# Shaping a nanobody against a bacterial endonuclease domain-containing protein

The target is a bacterial endonuclease domain-containing protein: MPERLTPLARRLRREATHAERKVWNMLRERPLGFKFRRQQPVEGHIAEFACSEVKLIIEVDGGQHFENAEDDARTLKLEAAGRTVIRFWNIDVHEAMDGVYDQVADALRALQHVQQPPHPEDGFQE

The starting nanobody, numbered sequentially along its chain: QVQLVESGGGLVQAGGSLRLSCAASGSTGRITFAGWYRQAPGKQRELVAAIYSNGRTYYADSVKGRFTLSRDNAKNTVYLQMNSLKPEDTAVYYCNVISYRPYWGQGTQVTVSS

Predicted complex (target, then binder):
Amino acid sequence: MPERLTPLARRLRREATHAERKVWNMLRERPLGFKFRRQQPVEGHIAEFACSEVKLIIEVDGGQHFENAEDDARTLKLEAAGRTVIRFWNIDVHEAMDGVYDQVADALRALQHVQQPPHPEDGFQE
Amino acid sequence: QVQLVESGGGLVQAGGSLRLSCAASGSTGRITFAGWYRQAPGKQRELVAAIYSNGRTYYADSVKGRFTLSRDNAKNTVYLQMNSLKPEDTAVYYCNVISYRPYWGQGTQVTVSS
């Protein structure tokens, strides 16, 4: 590795890893019966958590502000591939995990309805 | 930091219309989800309408055909057009917007009288 992490960057990475583990511990219990996979290849990228059944991707943001442009570009590519991306801040995971669960559950319920068979050729218009 | 400003609620007679607005201010970044929830007294909060990151929309069965969700990306604003309002639509309506994390508005009261 040509670069070294600063003390602050190392702390932020540890906190993100802990947040990712908390989210995985919830997702591996198959909320509402939906199966999630970790580190799933999706359209040339690696999704942190993916549910293929409803094309939902969940990612935990580590809070590195200087890297936000790369996160936005990644999200755009996943969305162009038909995926829905929901992001959580690692602090929300640590401090408000029940809220994280509720929003994931709401998305799973709603996206079941969006997954109804599309009409030929053109999908929904917003 | 993102702040949501909700507006457009109020008192309206049954059969009338209201348009709710949710303007996201501050450094919002890319909005990947926007939706409206509502909560009537003594009931649980329910998702009413949503637009997901790929542009697909969701409407609860109780509002299909009457409510229309739209957005203005230049203004970072999401709208809920509510037509043919019924007393059963009376609730506090909450905007929920996700960019880097979920944000919630403070709620706006909608009251539909018969």

All structures and binding effects described here are computed predictions, not measurements.

## 1. I98D

The replacement I98D, in the binder's CDR3, is predicted to weaken binding. The isoleucine only grazes target I86, R87 and Q103, yet with aspartate the nanobody cannot be placed reliably. A charge may be hard to accommodate beside the target's nonpolar I86, even with an arginine nearby. The starting design remains the incumbent, the best design so far.

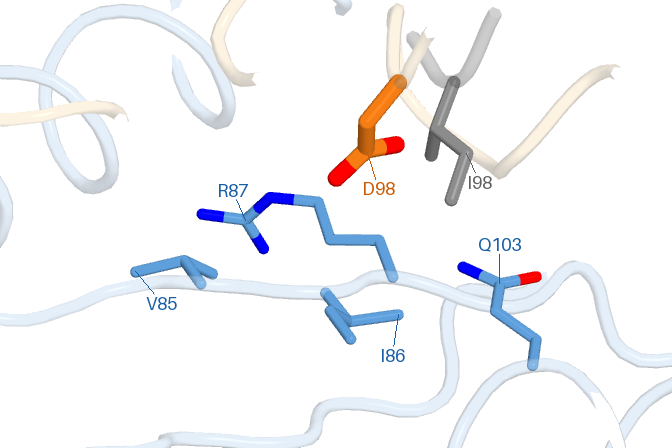
I98D near target V85, I86, R87 and Q103, with the old side chain gray, the new one orange and target residues blue. The close-ups each come from a single predicted structure, whose polar contacts are dashed; the text counts only contacts that most of the models share.

## 2. Y52H

With Y52H in CDR2, predicted affinity decreases. The tyrosine rests against target T84, A110 and L111, a largely nonpolar patch spanning a strand and a helix. The variant has no dependable binding arrangement, perhaps because histidine is too small and polar to cover that surface.

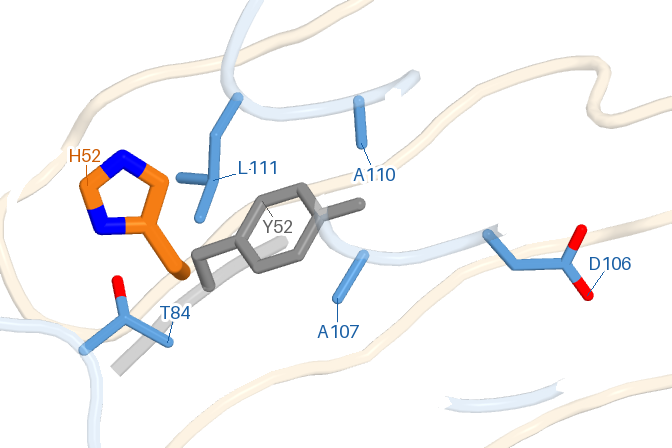
Y52H beside target T84, A107, A110 and L111.

## 3. T32N

The CDR1 variant T32N is expected to be a weaker binder. Threonine hydrogen-bonds to the backbone of target V85, in a strand. Asparagine can form hydrogen bonds too, but its different reach and shape may not suit this spot. The modelled complex is too uncertain to confirm that.

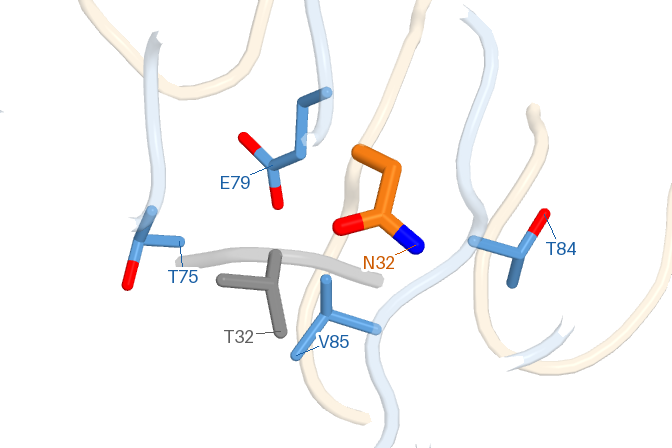
T32N with target T75, E79, T84 and V85.

## 4. R56V

Predicted affinity increases greatly with R56V in CDR2. Arginine lies against target V114, whereas valine touches both V114 and L111. A compact hydrophobic side chain probably suits these residues better than a long, charged one.

The nanobody also shifts: its R30 settles against target E79, while its Y52 leaves target L111 and its S53 loses a hydrogen bond to the target's V85 backbone. This variant becomes the incumbent.

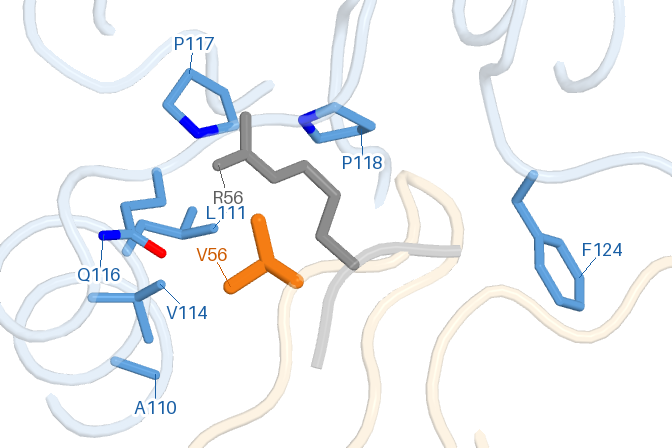
R56V among target A110, L111, V114 and P118.

## 5. R101G

R101G, in CDR3, is predicted to bind worse than the incumbent. Arginine leans on target W89 and forms a salt bridge with D92; glycine merely brushes D92. The binder moves, and its N96 loses a hydrogen bond to target Q103. The missing charge pair and a floppier loop could both contribute, and R101 stays.

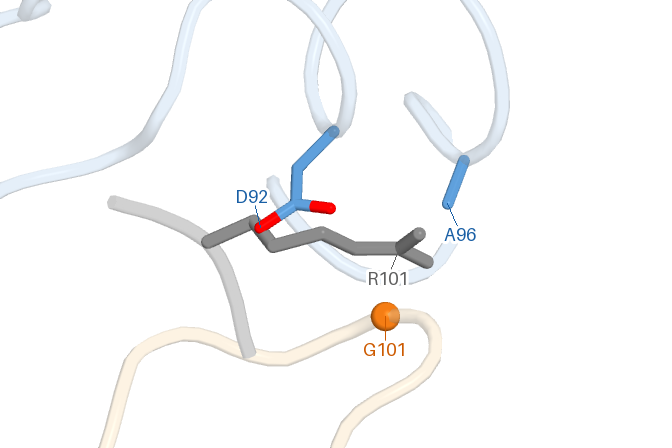
R101G near target D92 and A96, with the old binder superimposed on the new pose.

## 6. Y52K

Predicted binding is much weaker with the CDR2 replacement Y52K. In the incumbent, the tyrosine covers target T84, A107 and A110, while the lysine variant yields no trustworthy complex. Together with the histidine result, this suggests that the patch prefers a large, uncharged ring to a more polar side chain.

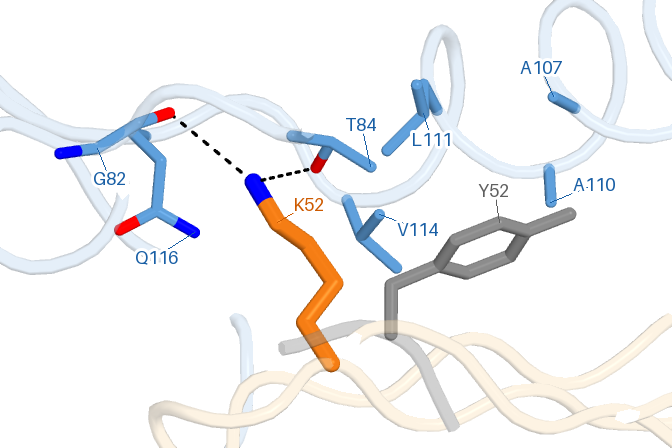
Y52K facing target T84, A107, A110 and L111.

## 7. G55T and N96K

Pairing G55T in CDR2 with N96K in CDR3 decreases predicted affinity. Binder position 55 makes no lasting target contact as either residue. N96 hydrogen-bonds to target Q103, and lysine gives that up without finding another partner. The hydrogen bond from binder Y37 to target D106 also disappears. These losses point toward N96K, but neither replacement is tested alone, and neither is kept.

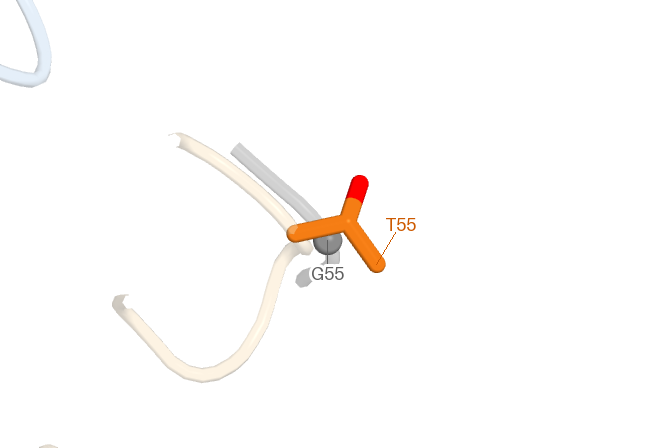
G55T, with no target residue close enough to be drawn.

## 8. Y100F

Y100F, in CDR3, is predicted to weaken binding. Tyrosine sits against the target's acidic E67, D71 and D72 and hydrogen-bonds to D72. Phenylalanine still touches E67 and D72, but loses the bond and the D71 contact. The hydroxyl probably helps an aromatic ring fit such polar surroundings, and the incumbent keeps it.

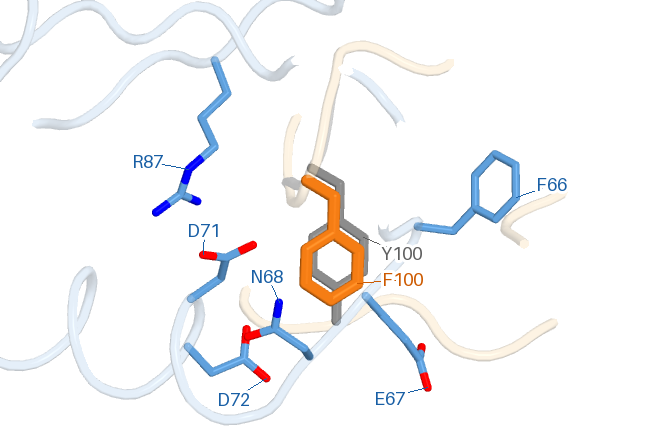
Y100F alongside target E67, N68, D71 and D72.

## 9. S99R and R101L

The double CDR3 variant S99R with R101L is expected to be a weaker binder. Position 99 trades a backbone hydrogen bond to target R87 for one to W89 and gains a salt bridge with D61, but brings its positive charge close to R87. Leucine at 101 meets target F88, D92, V100 and Q103, without the former salt bridge to D92.

The binder shifts, and its T32 lets go of the target's V85 backbone. Repulsion and lost polar bonds may outweigh the new contacts, though the replacements' effects cannot be separated.

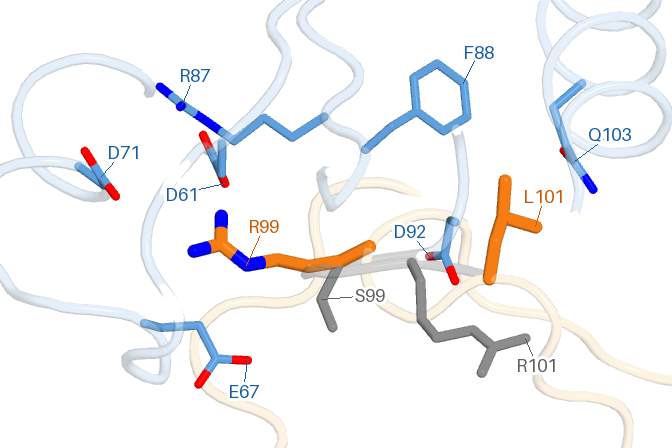
S99R and R101L near target D61, R87, F88, D92 and Q103, with the old binder superimposed on the new pose.

## 10. S53R

Predicted affinity decreases sharply with S53R in CDR2. Serine hydrogen-bonds to target E79; arginine makes a salt bridge there and also reaches target F124. However, the nanobody repositions, and its R30 loses both its own salt bridge to E79 and its contact with target T75. The two arginines seem to compete for the same carboxylate, so an attractive new interaction displaces an existing one.

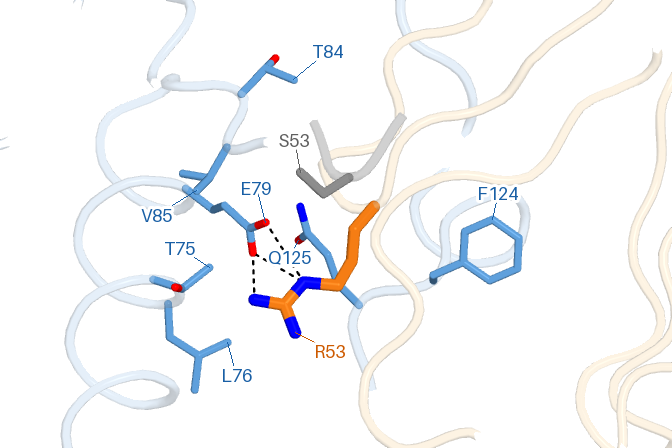
S53R with target T75, L76, E79 and F124.

## 11. Y100N and P102Y

Together, Y100N and P102Y in CDR3 are predicted to weaken binding. Position 100 leaves target E67, D71 and D72 for F66 and W89. Tyrosine at 102 keeps proline's contacts with target F88 and Q103 and adds hydrogen bonds to D92 and the G99 backbone.

As the binder shifts, though, its CDR1 loses close contact with target T75 and E79 and the hydrogen bond to V85. Gains in one loop may come at another's expense. Neither replacement is carried forward.

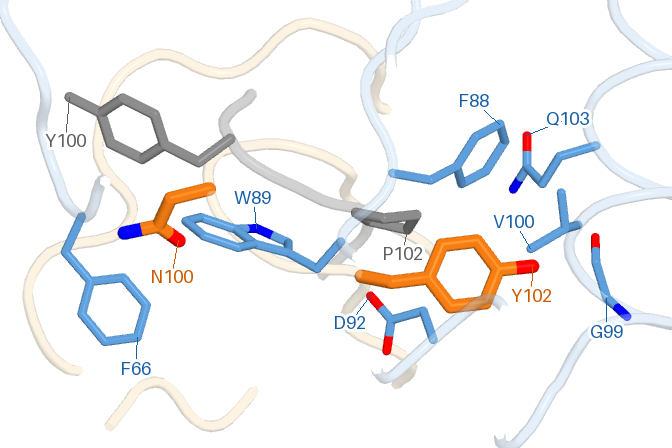
Y100N and P102Y among target F66, F88, W89, D92, G99 and Q103.

## 12. Y58I

The CDR2 variant Y58I is predicted to bind worse. Tyrosine and isoleucine both rest on target A110, so the contacts do not explain the difference. The incumbent retains Y58.

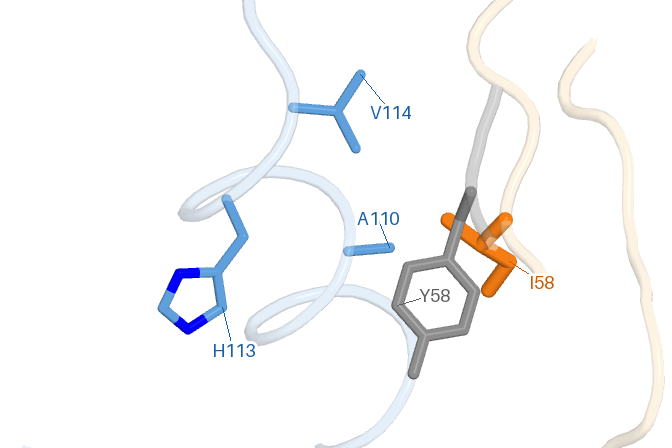
Y58I next to target A110, H113 and V114.

## 13. V56E

With V56E in CDR2, predicted binding is far weaker. Valine nestles against target L111 and V114, whereas glutamate leaves the binder without a reliable placement. Valine now outperforms both a positive and a negative residue here, which suggests that this patch favors hydrophobic contact over either charge.

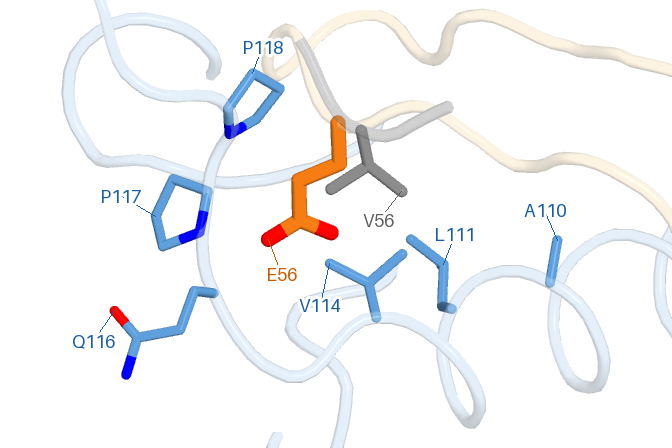
V56E near target A110, L111, V114 and P118.

## 14. R30F

R30F, in CDR1, is expected to make a much weaker binder. Phenylalanine preserves arginine's contacts with target T75 and L76, but the salt bridge to E79 and a backbone hydrogen bond to D72 are gone. Nonpolar contact alone appears insufficient on this helical surface, where a long, basic side chain can also pair with an acid.

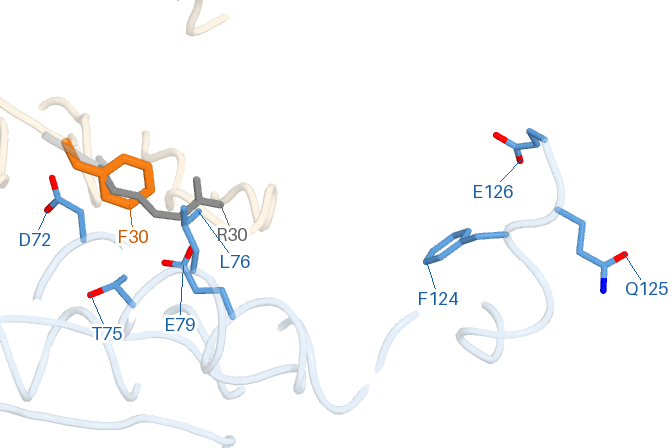
R30F beside target D72, T75, L76 and E79.

## 15. R30K and T32D

Combining R30K and T32D in CDR1 increases predicted affinity. Lysine keeps the salt bridge to target E79 and the contacts with T75 and L76, while its backbone hydrogen bond goes to R87 instead of D72. Aspartate exchanges threonine's bond to the target's V85 backbone for a salt bridge with R87, which the neutral asparagine tried earlier could not form.

The nanobody shifts, bringing its N54 against target E79 and the R83 backbone, while its N96 loses the bond to target Q103. Engaging R87 plausibly drives the gain, but the credit belongs to the pair. Both join R56V in the new incumbent.

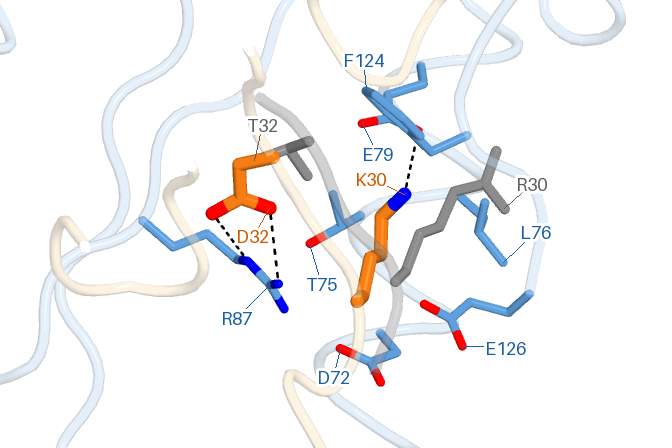
R30K and T32D with target D72, T75, L76, E79 and R87.

## 16. I51D

I51D, in CDR2, is predicted to weaken binding severely. Isoleucine touches target F124, in a loop, and no convincing complex emerges with aspartate. A carboxylate is probably a poor partner for that ring. This position also usually faces partly into a nanobody's core, so a charge could unsettle CDR2 itself. I51 stays.

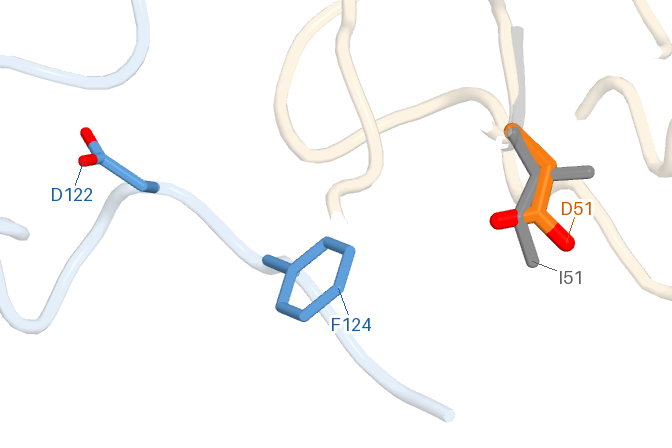
I51D near target D122 and F124.

## 17. I98L

The CDR3 variant I98L is predicted to bind better. The incumbent's isoleucine contacts target Q103, while leucine also reaches I86 and F88. Branching farther from the backbone seems to fit these hydrophobic strand residues better, and the aspartate result likewise suggests a nonpolar preference. Binder D32 and Y52 also gain contact with target I86, although Y52 loses target L111. The replacement is kept.

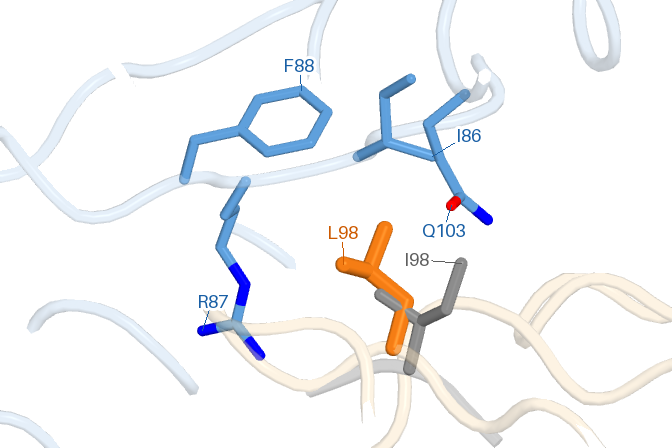
I98L against target I86, R87, F88 and Q103.

## The resulting design

The best design overall carries R30K, T32D, R56V and I98L. It is expected to be a far stronger binder than the starting nanobody, and its interface is modelled with confidence.

Its sequence is: QVQLVESGGGLVQAGGSLRLSCAASGSTGKIDFAGWYRQAPGKQRELVAAIYSNGVTYYADSVKGRFTLSRDNAKNTVYLQMNSLKPEDTAVYYCNVLSYRPYWGQGTQVTVSS

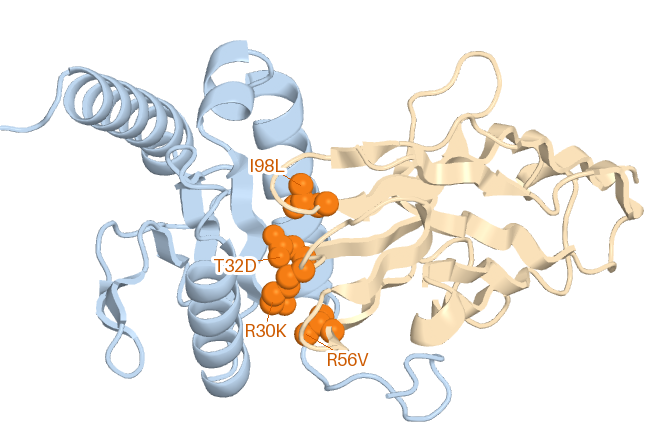
The whole final complex, with the target pale blue, the binder pale orange and side chains that differ from the start as orange spheres.

## What this target wants from a binder

The predictions favor complementary charges at target E79, R87 and D92. On the binder, that means a long, basic residue at 30, aspartate at 32 (tested only alongside K30) and arginine at 101. They also favor keeping the binder's hydrogen-bonding side chains: a small S53 for target E79, N96 for target Q103, and Y100, which in the final complex bonds to target D71 and R87.

On the target's nonpolar surfaces, the preferred side chains are uncharged and closely fitted. Binder V56 suits target L111 and V114, binder L98 suits target I86 and F88, and binder I51 meets target F124. Tyrosine is favored at 52, over target T84, I86 and A107, and at 58, beside target A110.

The predictions argue against charges at binder positions 51, 52, 56 and 98, a rival arginine at 53, and removing the hydroxyl at 100 or the positive charge at 30 or 101. Extra local contacts also deserve caution when they pull CDR1 away from its partners, since the variants that make this trade are predicted to bind worse.